Client: The target is a bacterial recombinase, possibly just one domain of it: MAKKPNKATKELYKKAVNFGCVVCKLHMGVYTEPCIHHLTGAGMGKKSDKIIPLCHTHHQGIEGIHHIGTKKWEKKFGSQSDLAQYFLAQD

The starting nanobody, numbered sequentially along its chain, is: QVQLVESGGGSVQAGGSLRLSCAASGSIARFLYVGWFRQAPGKEREGVAALNLVMRSTYYADSVKGRFTVSLDNAKNTVYLQMNSLKPEDTALYYCAAVRLRLPRPDDPSEYDYWGQGTQVTVSA

Predicted starting complex, target first:
């Protein structure tokens, strides 16, 4: 049976949607509707329990982590771990 | 209520070094930006150094460039101000201040939302 998100995960996703794209918020001060981006550790291949909300532009779009690559993206917008730590620390 | 707490102040001879610490009663990680300010008696509060906690970009006042370094220790959830080559004119009450959700002008105290009570730094000739 496919793994279903528990209540804590659903609340985390709701928090992420309410926060908006973390890049848009921190760099431009605006809300943009996000997708959930799961951080993956080098060499792990498994879903991380850490997430950051990213809009299409910064997730898959022209400035996206999946488009320009992790190294270039993090140089431009901050490390995924710093962004996740900041997002998770918000109430 | 989140409270900022400075520590590490004290008295030192000119040319000496001190390291100030800034911690939050919750976690410093919730803030986007931390600034260090100082105020000497009879003077206006001035911005000294600041750090974007996500981008790790820094700001320094001209009077402290090359002598002061601001940094974050994620393991300890603490922002530091390393002060080297101290001069008598660095004598002041030093404050950390923080902003949670927006970028402030780094040297403008009116744009910071959270403040510590300050730690005294005294540099004798």
């Amino acid at each position: 049976m496919a793994k279903k998100p528990n209540k804590a995960t659903k609340e985390l996703y709701k928090k992420a949607v309410n926060f908006g794209c973390v890049v848009c918020k921190l760099h431009m001060g605006v809300y943009t509707e996000p997708c959930i981006h799961h951080l993956t550790g080098a060499g792990m291949g498994k879903k991380s329990d850490k997430i950051i909300p990213l809009c299409h532009t910064h997730h898959q779009g022209i400035e996206g982590i999946h488009h320009i690559g992790t190294k270039k993206w993090e140089k431009k917008f901050g490390s995924q771990s710093d962004l996740a730590q900041y997002f998770l620390a918000q109430d | 209520q989140v409270q900022l707490v400075e520590s590490g102040g004290g008295s030192v001879q000119a040319g000496g070094s001190l390291r100030l610490s800034c911690a939050a009663s919750g976690s410093i990680a919730r803030f986007l930006y931390v600034g260090w300010f100082r105020q000497a008696p009879g003077k206006e509060r001035e911005g000294v150094a600041a750090l974007n906690l996500v981008m790790r970009s820094t700001y320094y006042a001209d009077s402290v460039k090359g002598r002061f370094t601001v940094s974050l220790d994620n393991a300890k959830n603490t922002v530091y101000l390393q002060m080297n080559s101290l001069k008598p004119e660095d004598t002041a009450l030093y404050y950390c201040a923080a902003v949670r959700l927006r970028l402030p002008r780094p040297d403008d105290p009116s744009e910071y939302d959270y403040w510590g009570q300050g730690t005294q730094v005294t540099v004798s000739a």

Consultant: All the structures and binding effects here come from computation, not measurement.

Client: What does the first step, A29W/V54K in the binder, do?

Consultant: A29 in CDR1 rests on the target's Q85, and V54 in CDR2 on its L26, L83 and Y86. The variant is expected to be a much weaker binder, with no reliable pose. Lysine's charge may suit that hydrophobic patch poorly, though tryptophan could also contribute.

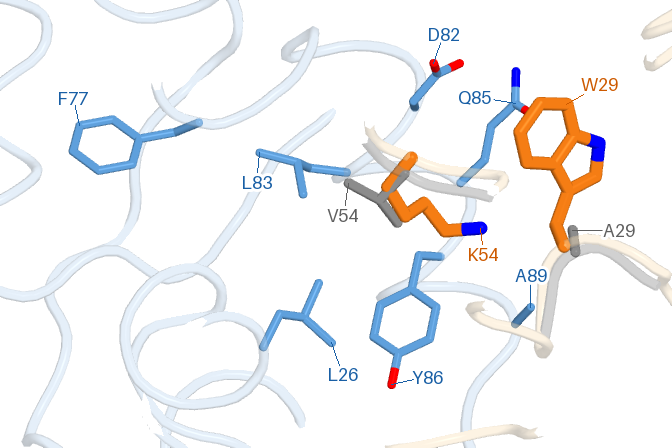
A29W/V54K near target L26, L83, Q85 and Y86, with old side chains gray, new ones orange and target residues blue. Here and below, any dashes link polar atoms that lie close in one sampled model; the text goes by what most predictions agree on, which may be fewer bonds.

Client: And R30K/V54A?

Consultant: R30 in CDR1 lies against the target's A89, makes a backbone hydrogen bond to Q90 and forms a salt bridge with D91; V54 covers the hydrophobic patch. The pair is predicted to destabilize the complex greatly, leaving its geometry uncertain. Lysine keeps the charge, so I suspect alanine is too small for the patch.

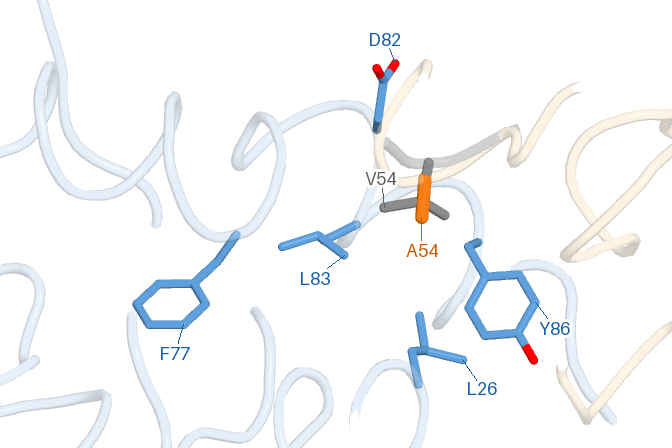
V54A beside target L26, L83 and Y86.

Client: What about R56G/L103V?

Consultant: R56 in CDR2 forms a salt bridge with the target's D82, while L103 in CDR3 has no lasting contact. A weaker binder is expected. No dependable pose emerges, and losing the charge pair is the likeliest cause.

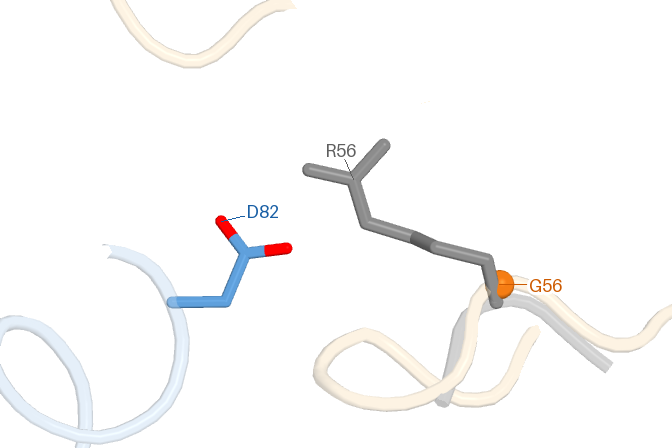
R56G beside target D82.

Client: How does R30G/L101I fare?

Consultant: R30 meets the target's A89, Q90 and D91, and L101 in CDR3 leans on its F19. These substitutions are predicted to destabilize the complex. The placement is unclear, but glycine cannot pair with D91, which may explain some of the loss.

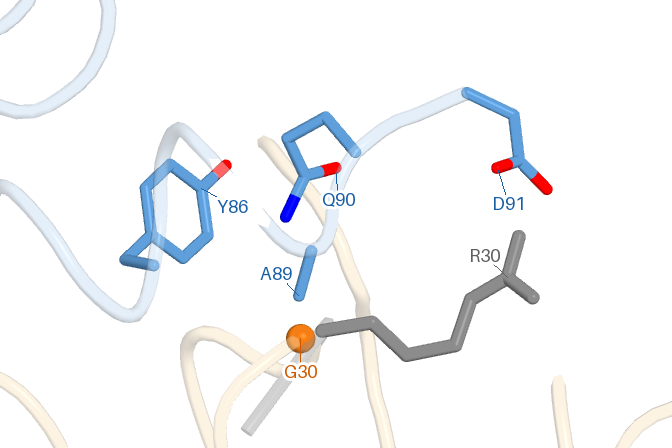
R30G near target A89, Q90 and D91.

Client: Next is F31Y/R100N.

Consultant: F31 in CDR1 only grazes the target's Y86. R100 in CDR3 makes a backbone hydrogen bond to Y86 and another hydrogen bond to Q90. This should be a much weaker binder, according to the prediction. Without a trustworthy pose, I can only suggest that asparagine lacks arginine's reach and charge.

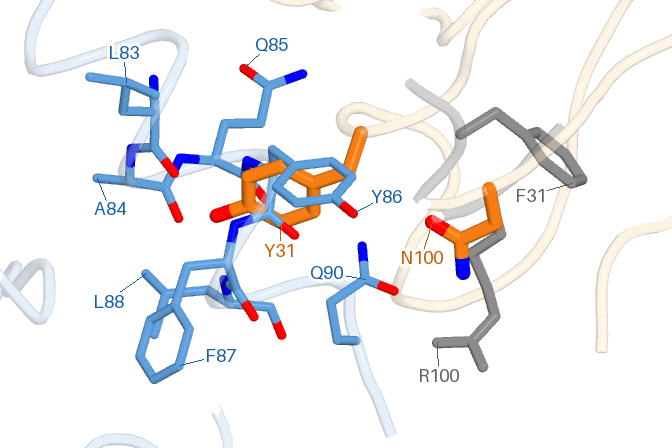
F31Y/R100N laid onto the earlier design's pose, near target Y86, F87 and Q90.

Client: What happens with R30D/F31E?

Consultant: They replace the partner of the target's D91 and the ring that brushes its Y86. Severe destabilization is predicted, with no clear binding arrangement. Two new negative charges may be repelled by the target's acidic D82 and D91.

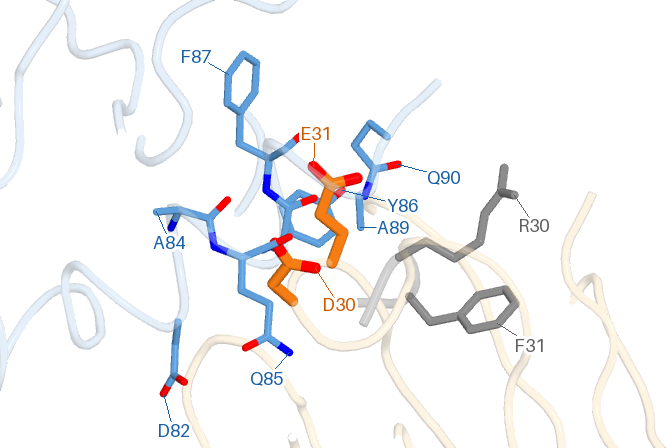
R30D/F31E laid onto the earlier design's pose, near target D82, Y86 and Q90.

Client: And M55I alone?

Consultant: M55 in CDR2 nestles against the target's H27 and F77. With isoleucine, the design is expected to be a weaker binder. The pose is unresolved, but a side chain that branches near the backbone probably fits these rings less well than long, flexible methionine.

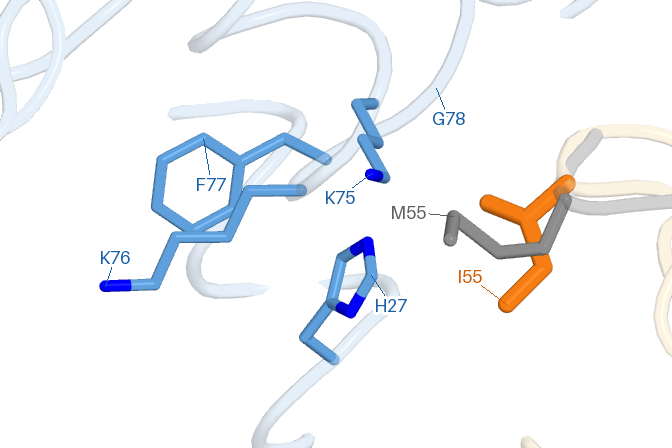
M55I near target H27, K76 and F77.

Client: What does L53I do?

Consultant: L53 in CDR2 just skims the target's D82. Predicted stability is essentially unchanged, so the starting design remains the reference, our best so far. Isoleucine makes the same marginal contact, presumably leaving little to gain or lose.

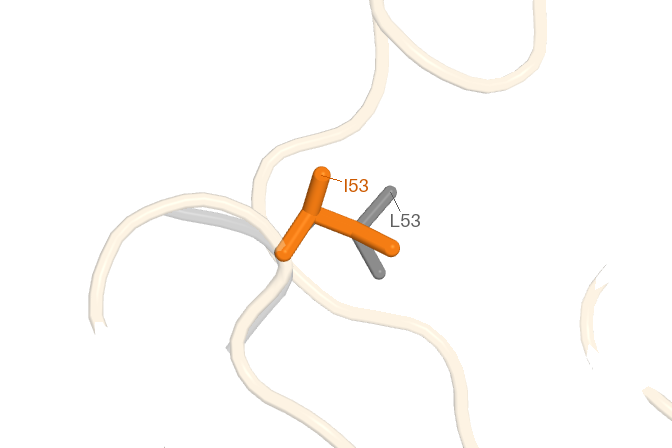
L53I, with no target residue close enough to be drawn.

Client: How about V54R/L103Y?

Consultant: V54 sits on the target's L26, L83 and Y86, whereas L103 has no regular partner. The result is expected to be a far weaker binder, and it cannot be placed reliably. A charge on the hydrophobic patch is again suspect, although tyrosine's effect cannot be separated.

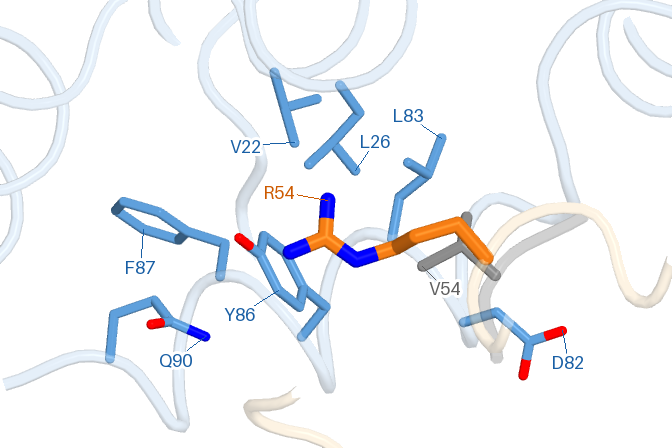
V54R laid onto the earlier design's pose, near target L26, L83 and Y86.

Client: And F31M/L32M, both in CDR1?

Consultant: F31 lightly touches the target's Y86, and L32 presses on its L26. The two methionines are predicted to destabilize the complex sharply. No convincing pose remains; both are hydrophobic, so the original shapes may matter, for packing or for supporting the loop.

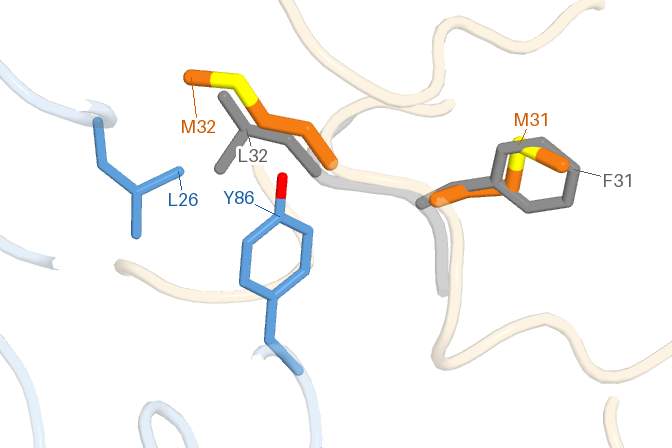
F31M/L32M near target L26 and Y86.

Client: What about R56F/L101P?

Consultant: R56 pairs with the target's D82, and L101 contacts its F19. Expect a much weaker binder, with uncertain docking. Phenylalanine cannot form the salt bridge, and proline may distort CDR3.

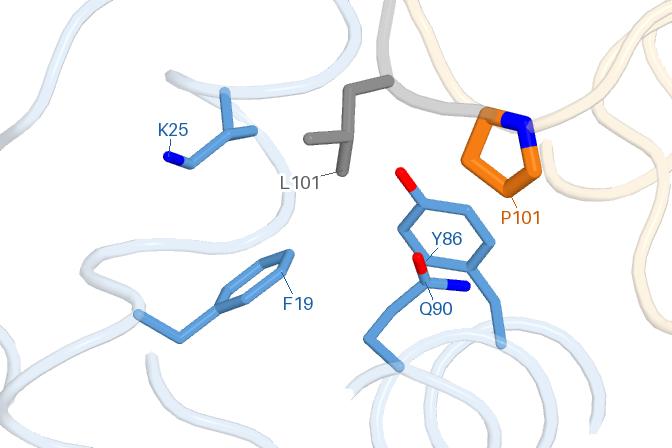
L101P near target F19, K25 and Y86.

Client: Next comes L53R/R100P.

Consultant: L53 hardly reaches the target's D82, while R100 hydrogen-bonds to its Y86 and Q90. A large destabilization is predicted, again without a settled pose. Proline lacks both a backbone NH and a polar side chain, so it plausibly disrupts those bonds, though L53R may share responsibility.

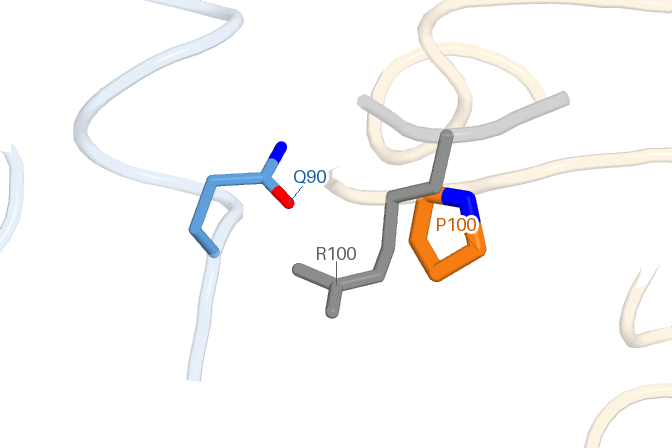
R100P beside target Q90.

Client: What does V54L do by itself?

Consultant: V54 packs against the target's L26, L83 and Y86. The variant is expected to be about as strong a binder as the reference, which stays. Leucine keeps L26 and L83 but trades Y86 for D82, and the binder's framework N74 loses its hydrogen bond to the target's Q85. The patch seems to tolerate a slightly larger aliphatic residue.

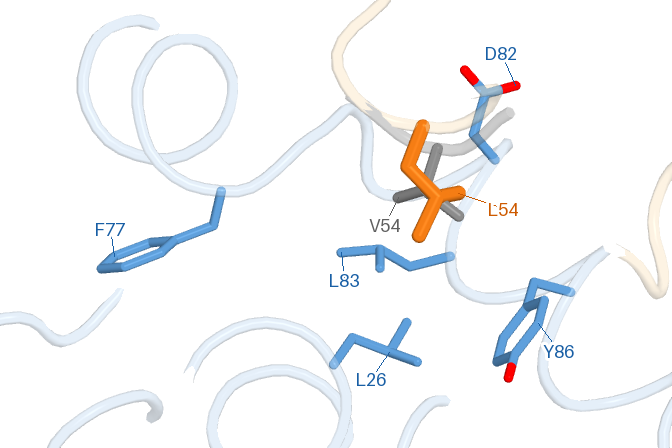
V54L among target L26, D82, L83 and Y86.

Client: And L101G/L103V?

Consultant: L101 rests on the target's F19, and L103 makes no consistent contact. Together they are predicted to stabilize the complex, and this becomes the reference. G101 gives up F19 and only brushes Y86, while V103 still has no steady partner. The contacts don't explain the gain; CDR3 may settle more easily, but neither substitution can be credited alone.

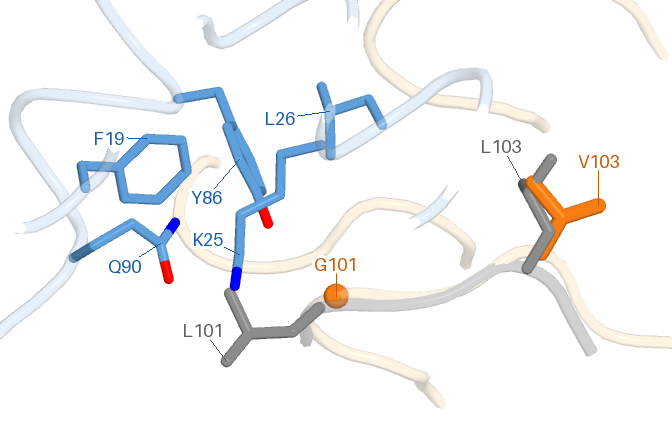
L101G/L103V near target F19, L26 and Y86.

Client: From there, what about R30W/M55V?

Consultant: R30 engages the target's A89, Q90 and D91, and M55 its H27 and F77. This is expected to be a much weaker binder than the new reference. Its pose is doubtful, but tryptophan removes the charge pair, and valine branches early like the isoleucine tried at 55.

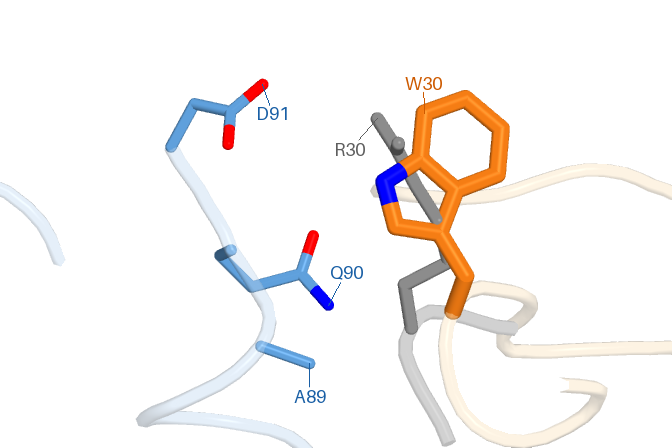
R30W near target A89, Q90 and D91.

Client: And R100Y?

Consultant: R100 supplies hydrogen bonds to the target's Y86 and Q90. This one substitution is predicted to destabilize the complex greatly, with no credible pose. A rigid, neutral ring apparently cannot replace a long, positive hydrogen-bond donor, which also fits the losses involving asparagine and proline.

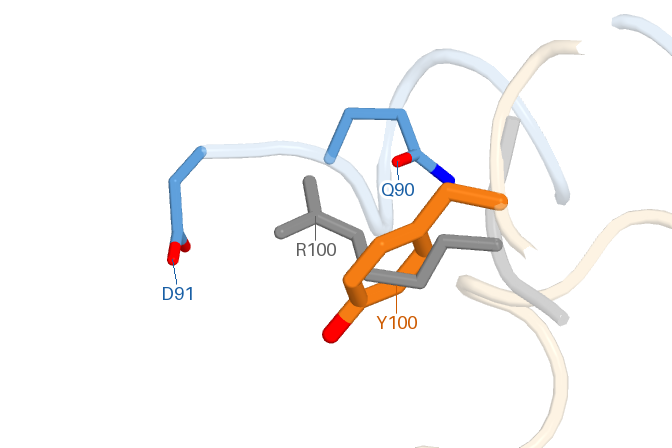
R100Y near target Q90 and D91.

Client: How does L32F/V103I fare?

Consultant: L32 lies on the target's L26, and V103 has no persistent contact. A far weaker binder is expected. F32 still packs on L26, and I103 now grazes it too. Crowding is conceivable, but the contacts offer no clear explanation.

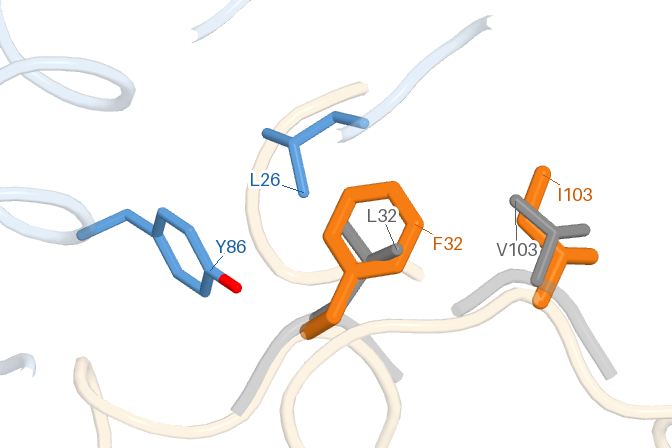
L32F/V103I near target L26 and Y86.

Client: What happens with A29Y?

Consultant: A29 touches only the target's Q85. Tyrosine is predicted to stabilize the complex greatly, and it joins the reference. Y29 packs against D82, Q85 and Y86, hydrogen-bonds to D82 and makes a backbone hydrogen bond to Q90. Its ring probably covers helix surface that alanine leaves bare, with a hydroxyl suited to the acid. The first step's loss may therefore reflect V54K, or tryptophan's different shape.

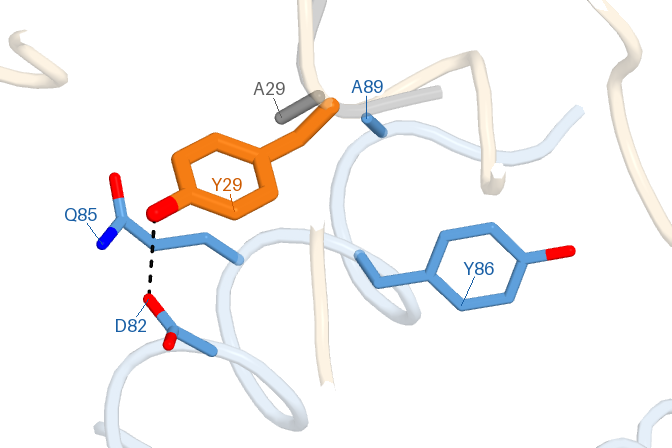
A29Y near target D82, Q85 and Y86.

Client: And R30K alone?

Consultant: R30 has the target's A89, Q90 and D91 as partners. Little change in stability is predicted, so the reference keeps arginine. Lysine retains the A89 packing and the D91 salt bridge but loses the backbone bond to Q90. Positive charge seems to be what counts, which points toward V54A as the second step's problem.

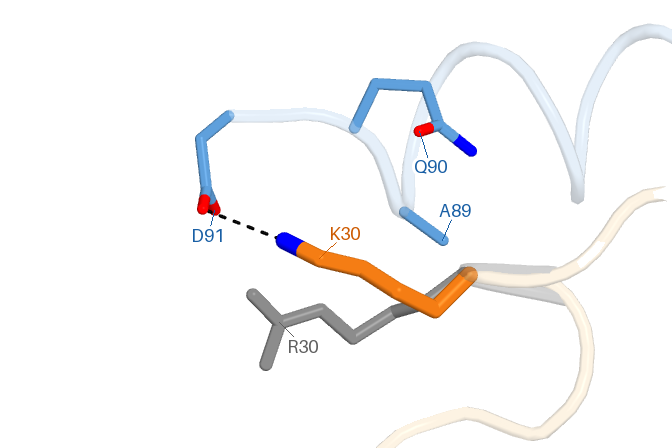
R30K near target A89, Q90 and D91.

Client: Which design is best overall?

Consultant: The one carrying A29Y/L101G/L103V. It is expected to be a much stronger binder than the start, though its modelled interface is only moderately certain: QVQLVESGGGSVQAGGSLRLSCAASGSIYRFLYVGWFRQAPGKEREGVAALNLVMRSTYYADSVKGRFTVSLDNAKNTVYLQMNSLKPEDTALYYCAAVRGRVPRPDDPSEYDYWGQGTQVTVSA

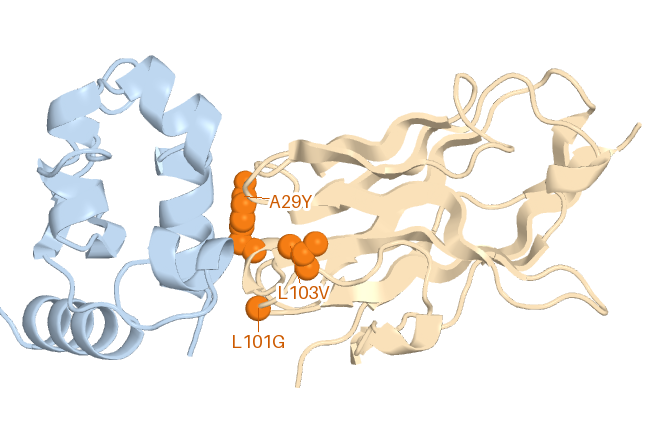
The whole final complex, with the target pale blue, the binder pale orange and the side chains that differ from the start as orange spheres.

Client: So what does this target want from a binder?

Consultant: The predictions favor hydrophobic packing flanked by positive charges. In the final model, the binder's R56 pairs with the target's D82, and its R30 and R100 with D91, while R100 keeps its backbone bond to Y86. Lysine also serves at 30. Tyrosine at 29, lying across the target's D82, Q85 and Y86, gives the clearest gain.

For packing, they favor leucine at 32 against the target's L26, valine or leucine at 54 against L83, and methionine at 55 against H27, K76 and F77. Glycine at 101 with valine at 103 is favored as a pair, so contact with the target's F19 appears dispensable.

The firmest things to avoid are isoleucine at 55 and tyrosine at 100. With less certainty, since these substitutions come in pairs, the predictions also disfavor a charged or tiny residue at 54, loss of positive charge at 30 or 56, and replacing F31 or L32.